# Side-chain fit at a nanobody interface with thioredoxin

A largely nonpolar protein surface offers few side chains for hydrogen bonding, so a binder must recognize it through shape and whatever backbone groups lie exposed. This site on thioredoxin poses that problem, with methionine, proline and valine spread over a helical stretch and the neighboring loops.

The target sequence is: MSLKFTDENFEQEVIKADTLVLVDFYADWCGPCKMMAPVIDELSSDFEGTIKVGKLNVDNSPATSSKYKVMTIPTLLFIKNGEVVDTIIGVVPKATLVEKINSFK

The starting nanobody is: EVQLVESGGGLVQPGGSLTLSCAASGSTFSSYNMAWYRQAPGKKRELVAGIFNDGSTVYMDSVKGRFTISRDNAKNSVYLQMNSLRAEDTAVYYCAAFLIVSEKTSGLEQYWGQGTLVTVSS

Co-folded model of the target and the binder:
Amino acid sequence: MSLKFTDENFEQEVIKADTLVLVDFYADWCGPCKMMAPVIDELSSDFEGTIKVGKLNVDNSPATSSKYKVMTIPTLLFIKNGEVVDTIIGVVPKATLVEKINSFK
Amino acid sequence: EVQLVESGGGLVQPGGSLTLSCAASGSTFSSYNMAWYRQAPGKKRELVAGIFNDGSTVYMDSVKGRFTISRDNAKNSVYLQMNSLRAEDTAVYYCAAFLIVSEKTSGLEQYWGQGTLVTVSS
């Protein structure tokens, strides 16, 4: 089960995190986002304790999606030390995300 | 442009099996991330299974162990083998393709088939 990120907890849970954080920007109406959801859940389980992996609903958290200028979903942000270090837009297999995660450790 | 045509739906008894097929047009099928979705009356469309361009798969929890998604790149086709069918699997099943071909909309384009009805009833 991936973490839930919101406008209310983003600073504490993502910006101030001591680890790499992967944030999946999604919406309930987004078909391709649904294909990524199980991949995000697997990554959260696989990397539990090593990195934080979670999802942010852009309809429920518009301030954060606006701040990062997320104009298309799904968008995956890799955030380390409060800064975006990489962005993936669209649908990609789990192996691609694992490679990116490992490149930032 | 990609066109998707589903087939294989029908009426089946609980515990039965069906194979859904989705034929895709286009010369770059192997680059498509493909998925099956379903929508039951009065419910929202939900992901059933997906198969990425590298062959890896994902499944919703309620179908794990019962459904298998596969692809045949030579035939530009994706399949959903549905076993141990239950009444709650009754829905219109849609094939979808997600293709990275355009920089304008994040490079993601999505295509949907017309749907094929699966009815599981005794």
């Amino acid at each position: 089960m991936s973490l839930k990120f919101t406008d209310e907890n983003f600073e504490q849970e993502v910006i101030k995190a001591d680890t790499l954080v992967l944030v999946d920007f999604y919406a309930d109406w987004c078909g391709p986002c649904k294909m990524m959801a199980p991949v995000i859940d697997e990554l959260s389980s696989d990397f539990e304790g090593t990195i934080k992996v979670g999802k942010l609903n852009v309809d429920n958290s518009p301030a954060t999606s606006s701040k990062y200028k997320v104009m298309t979903i799904p968008t995956l942000l890799f955030i380390k030390n409060g800064e975006v270090v990489d962005t993936i837009i669209g649908v990609v297999p789990k192996a691609t995300l694992v490679e990116k995660i490992n490149s930032f450790k | 442009e990609v066109q998707l045509v589903e087939s294989g739906g029908g009426l089946v008894q609980p515990g039965g099996s069906l194979t859904l097929s989705c034929a895709a047009s286009g010369s770059t099928f192997s680059s498509y991330n493909m998925a099956w979705y379903r929508q039951a009356p009065g419910k929202k469309r939900e992901l059933v299974a997906g198969i990425f361009n590298d062959g890896s798969t994902v499944y919703m929890d309620s179908v794990k162990g019962r459904f298998t998604i596969s692809r045949d790149n030579a035939k530009n086709s994706v399949y959903l083998q549905m076993n141990s069918l239950r009444a709650e699997d009754t829905a219109v099943y849609y094939c979808a393709a997600f293709l990275i071909v355009s920089e304008k909309t994040s490079g993601l384009e999505q295509y949907w088939g017309q749907g094929t009805l699966v009815t599981v009833s005794s």

Residues are numbered sequentially along each chain, without an antibody numbering scheme. All structures and binding effects here come from computation rather than measurement. Each variant is made from, and compared with, the parent, meaning the best design so far.

## Around target P32 and M35

The first variant is F98->L + Q110->L, both in CDR3. In the parent, F98 lies against target P32, M35 and V91, and Q110 shares the proline. Predicted affinity falls steeply, and the complex cannot be modelled with confidence. Leucine may be too small to span what the ring covers, although either swap could be responsible.

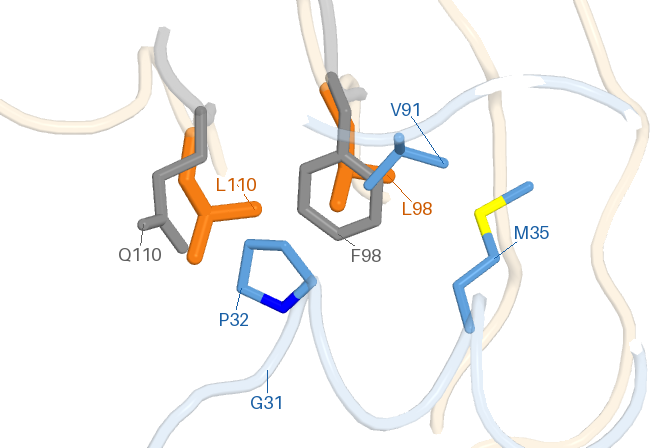
F98->L + Q110->L near target P32, M35 and V91, with old side chains in gray, new ones in orange and target residues in blue. Each close-up shows one of several predicted models, with close polar atoms joined by dashes; the discussion ignores those that don't recur across predictions.

In CDR1, A35->Y replaces an alanine that only grazes target M35. The variant scores far below the parent and has no reliable placement on the target. A space that holds a methyl group probably cannot take a phenol ring.

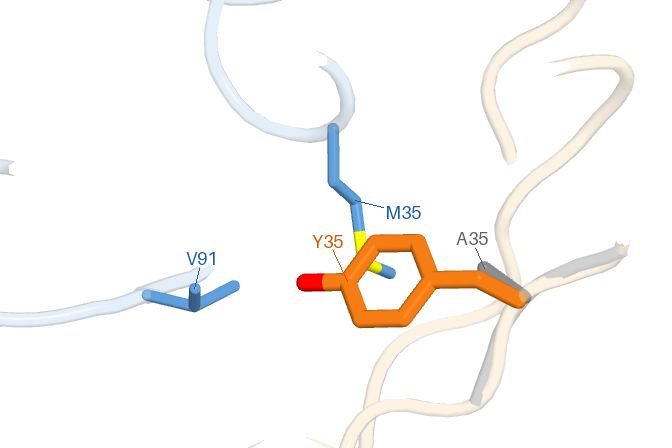
A35->Y laid onto the parent's pose, beside target M35 and V91.

I51->L moves the branch point of a CDR2 side chain that also has little contact with target M35. Predicted affinity is essentially unchanged, and the parent is kept. Leucine makes the same marginal contact, suggesting that either isomer serves here.

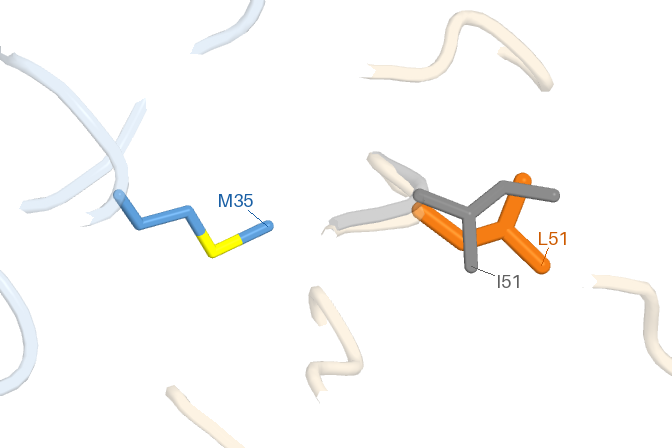
I51->L beside target M35.

## The CDR2 face and its neighbors

F52->S + S56->K alters two CDR2 residues. Binder F52 nestles among target M35, M36, V39, V91, V92 and P93, whereas S56 just brushes that proline. The predicted effect is strongly negative, and no dependable complex emerges. Losing the ring's broad hydrophobic contact is a plausible cause, but the lysine may contribute.

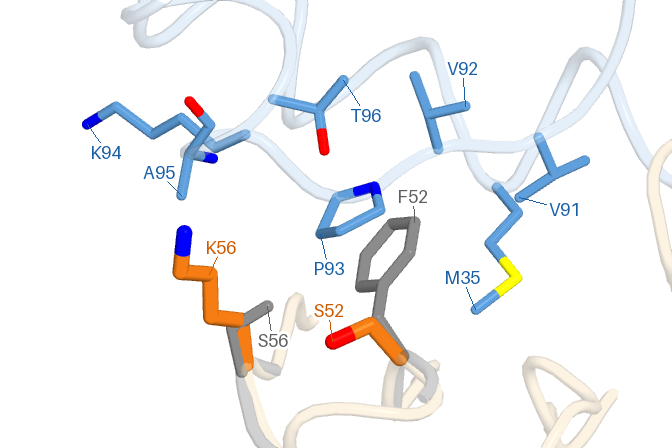
F52->S + S56->K superimposed on the parent's pose, near target M35, V91, V92 and P93.

At the same positions, F52->Y + S56->V adds a hydroxyl to the ring in that nonpolar cluster and puts a branched side chain near target P93. This variant is predicted to bind much worse, with its orientation uncertain. The hydroxyl may lack room or a polar partner, or valine may disturb the loop.

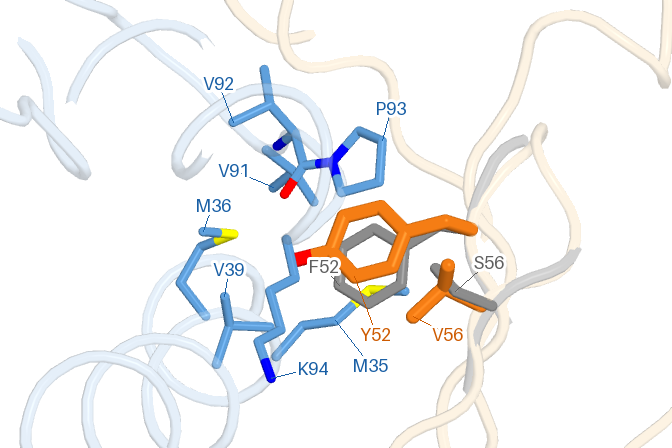
F52->Y + S56->V laid onto the parent's pose, among target M35, M36, V39 and P93.

G50->M + S56->R lengthens two binder residues that lightly touch target M35 and P93, respectively. It scores well below the parent, and its contacts cannot be assigned. Glycine may leave space that close approach requires, though its replacement is not separated from the new arginine.

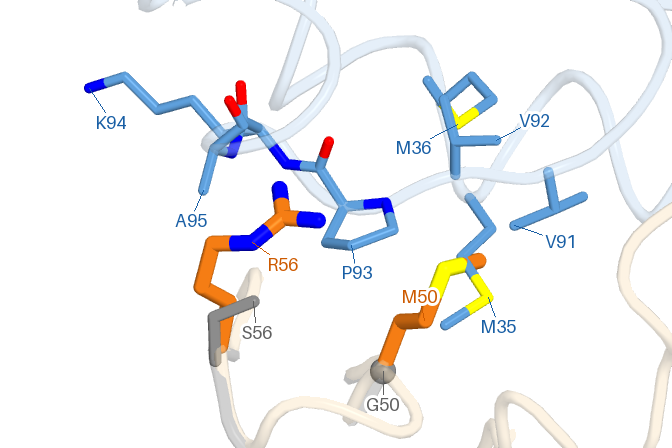
G50->M + S56->R overlaid on the parent's pose, near target M35, M36 and P93.

I51->F + F98->L adds a ring at a position skimming target M35 and removes the one that meets target P32, M35 and V91. Predicted affinity drops sharply, leaving no trustworthy structure. Both variants containing F98->L thus fare badly, which casts suspicion on that swap without isolating it.

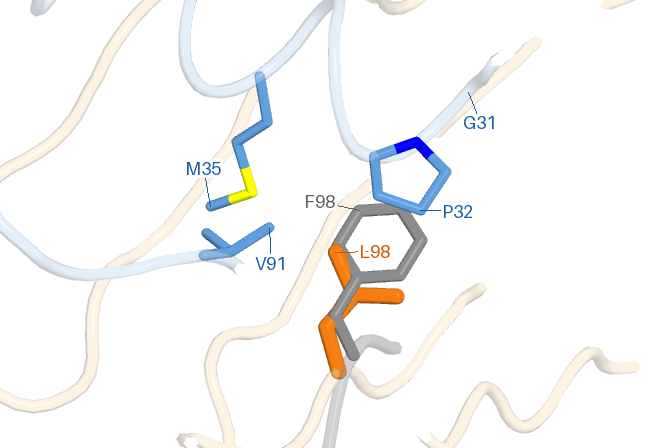
F98->L with target G31, P32, M35 and V91.

In V58->L + S106->P, the CDR2 valine being replaced rests on target P38, and the CDR3 serine barely reaches target T72 and I89. The predicted effect is large and negative, with the binding geometry unresolved. Leucine could crowd the target helix, or proline could restrict the CDR3 backbone unfavorably.

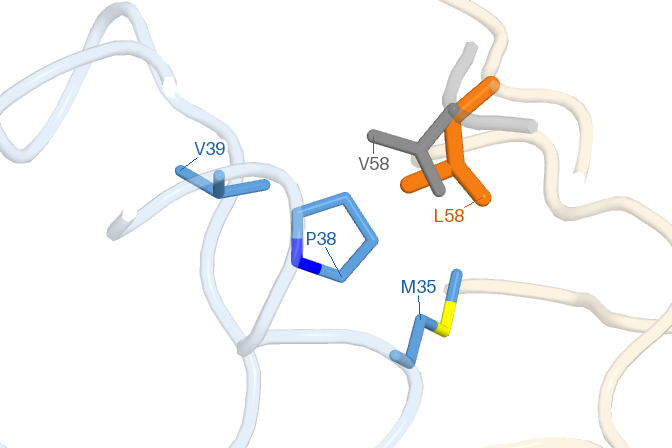
V58->L near target M35, P38 and V39.

## Light contacts along the target helix

Q110->E turns the CDR3 amide lying against target P32 into a carboxylate of similar size. The variant is predicted to bind better and becomes the parent. Glutamate keeps the same proline contact, so packing does not explain the gain. A longer-range electrostatic effect is possible.

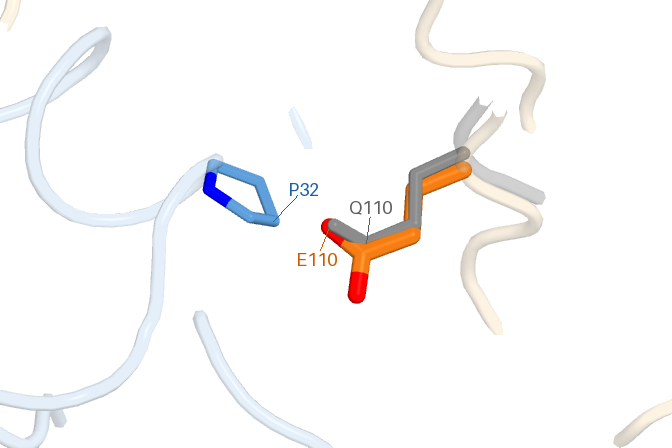
Q110->E beside target P32.

M34->V + I51->L changes a CDR1 and a CDR2 residue, each in glancing contact with target M35. Predicted affinity rises, and both swaps are carried forward alongside E110. The new residues remain just as peripheral, and binder L108 loses its contact with target G90, so the contacts offer no clear explanation. Since I51->L alone is neutral in the earlier parent, the valine or the combination may help, perhaps through packing within the nanobody.

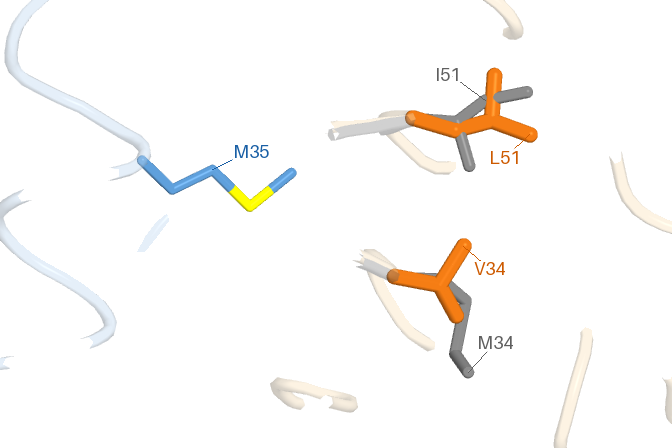
M34->V + I51->L in the binder, beside target M35.

## Contacts with the target prolines and the V91 loop

S56->Y + V58->L enlarges the CDR2 serine at the fringe of target P93 and the valine seated on target P38. The variant scores far below the parent and yields no credible pose. Both variants bearing V58->L lose heavily, consistent with limited room at the helix, although each carries another swap.

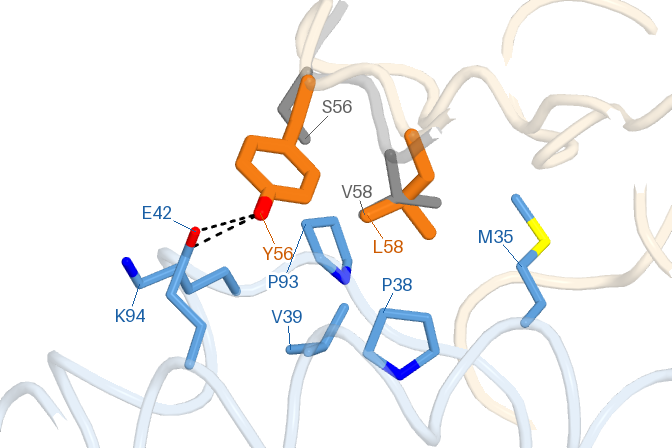
S56->Y + V58->L near target P38, V39, E42 and P93.

F52->L + N53->Y replaces the ring that, in this parent, meets target M35, V39, V91, V92 and P93, along with an asparagine that scarcely contacts the proline. Binding is predicted to be much worse, and the new contacts are uncertain. Leucine may be unable to reproduce the ring's fit, or the added tyrosine may interfere.

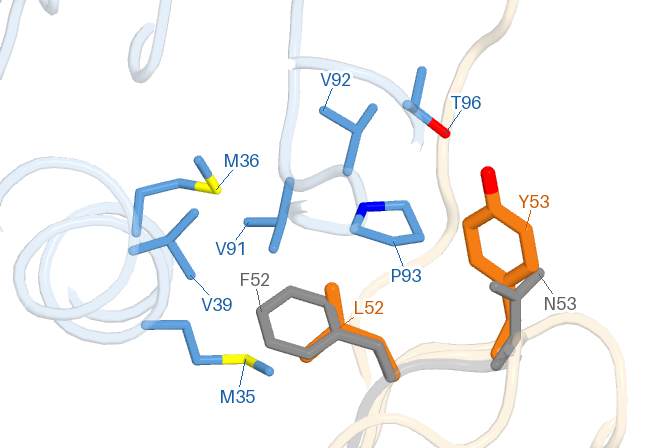
F52->L + N53->Y among target M35, V39, V91, V92 and P93.

Within CDR3, F98->I + L108->F changes two residues that share target P32, with F98 also reaching target M35 and V91. Predicted affinity falls a long way, and no reliable arrangement is found. A ring at binder position 108 apparently cannot stand in for one at 98, and it may be disruptive itself.

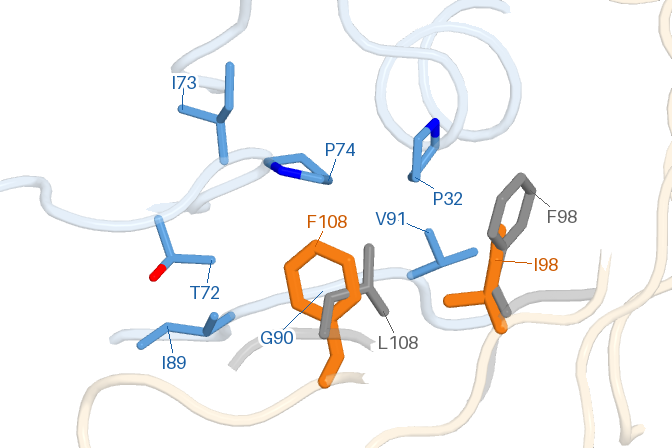
F98->I + L108->F near target P32, T72, P74, G90 and V91.

F98->W alone enlarges the aromatic group set against target P32, M35 and V91. The predicted effect is strongly negative, and the nanobody can no longer be placed confidently. This single swap suggests that aromatic character is insufficient and that the size and shape of phenylalanine matter.

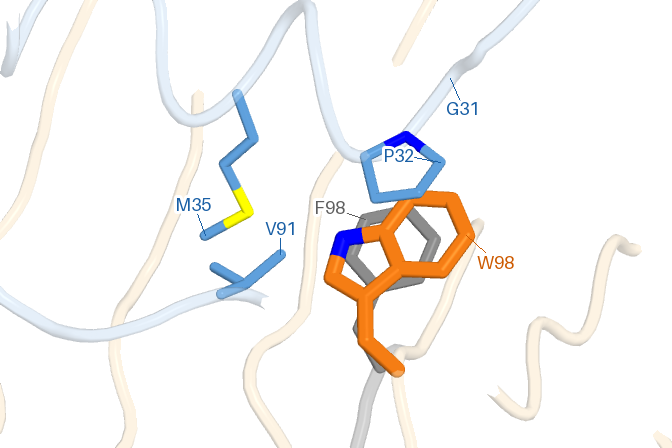
F98->W with target G31, P32, M35 and V91.

F98->W + E110->D pairs that enlargement with a shortening of the glutamate on target P32. The variant scores far below the parent, without a well-defined complex. Tryptophan alone is enough for such a loss, so little can be inferred about aspartate except that it provides no rescue.

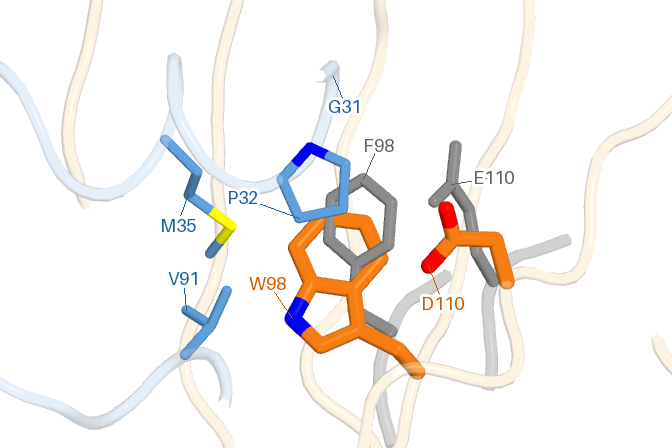
F98->W + E110->D beside target G31, P32, M35 and V91.

In CDR2, D54->L makes a nonpolar residue of the aspartate that leans on target P93. Predicted affinity falls greatly, and the model gives no dependable contacts. Although leucine might seem a natural partner for proline, aspartate may support the CDR2 turn or suit a partly solvated position.

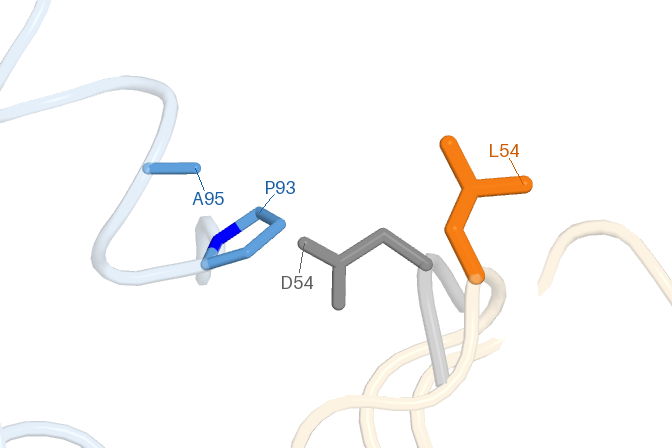
D54->L laid onto the parent's pose, near target P93 and A95.

F98->Y + E110->W adds a hydroxyl to the ring facing target P32, M35 and V91, and substitutes an indole for the glutamate on the same proline. The pair is predicted to bind far worse, with no convincing placement. Burial of the hydroxyl, added bulk and loss of the favorable glutamate are all possible causes.

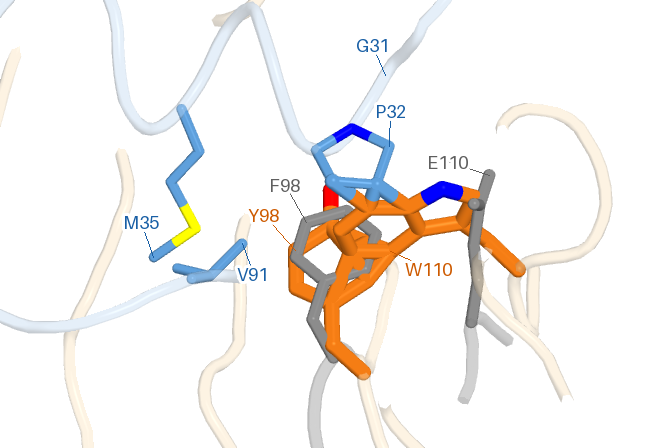
F98->Y + E110->W near target G31, P32, M35 and V91.

N33->A + V101->A trims two binder side chains. In CDR1, N33 contacts target M35 and V91 and hydrogen-bonds to the latter's backbone, while V101 in CDR3 lies against target I89 and G90. The variant scores far above the parent and replaces it. Binder A33 retains only the contact with target M35. Binder A101 stays on target G90 and forms a backbone-to-backbone hydrogen bond with target V91, and binder I100 gains contact with target P93. The smaller side chains may let CDR3 settle against the target loop, exchanging a side-chain hydrogen bond for a main-chain one, but neither swap can be credited alone.

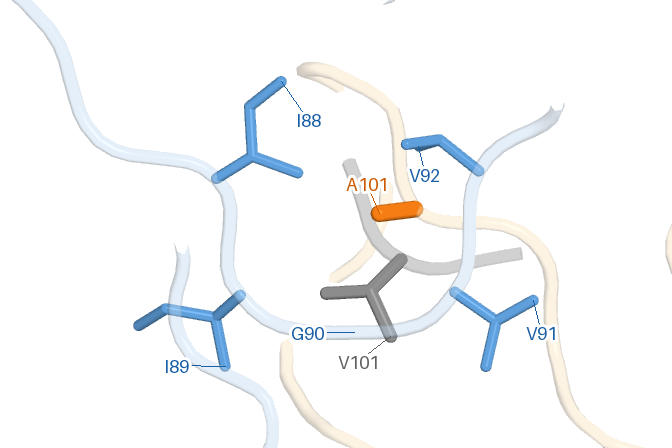
V101->A beside target I89, G90, V91 and V92.

## The assembled interface

The best design combines N33->A + M34->V + I51->L + V101->A + Q110->E. It is predicted to bind far better than the starting nanobody, and its interface is modelled with confidence.

Its sequence is: EVQLVESGGGLVQPGGSLTLSCAASGSTFSSYAVAWYRQAPGKKRELVAGLFNDGSTVYMDSVKGRFTISRDNAKNSVYLQMNSLRAEDTAVYYCAAFLIASEKTSGLEEYWGQGTLVTVSS

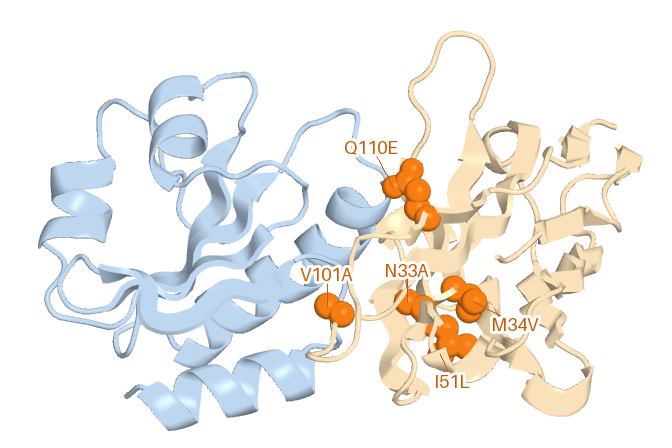
The whole final complex, with thioredoxin in pale blue, the nanobody in pale orange and side chains that differ from the start as orange spheres.

The predictions favor an interface built around two binder phenylalanines, with F52 bridging the target helix and the loop from V91 to P93, and F98 covering target P32, M35 and V91. In the nanobody framework, Y37 hydrogen-bonds to the backbone of target G31 and joins L47 against target K34, although no variant tests either. Around this core, the preferred binder has valine at 58, aspartate at 54, glutamate at 110, and valine at 34 together with leucine at 51. Paired alanines at 33 and 101 are also favored, with the CDR3 backbone bonding to target V91.

The clearest swaps to avoid are A35->Y, D54->L and F98->W, each strongly unfavorable alone in the predictions. Other replacements of either phenylalanine, and larger residues at binder positions 50, 56 and 58, also fare poorly, though only combinations test them. Nonpolar as this site is, the predictions favor closely fitted rings and room for backbone contact over added hydrophobic bulk.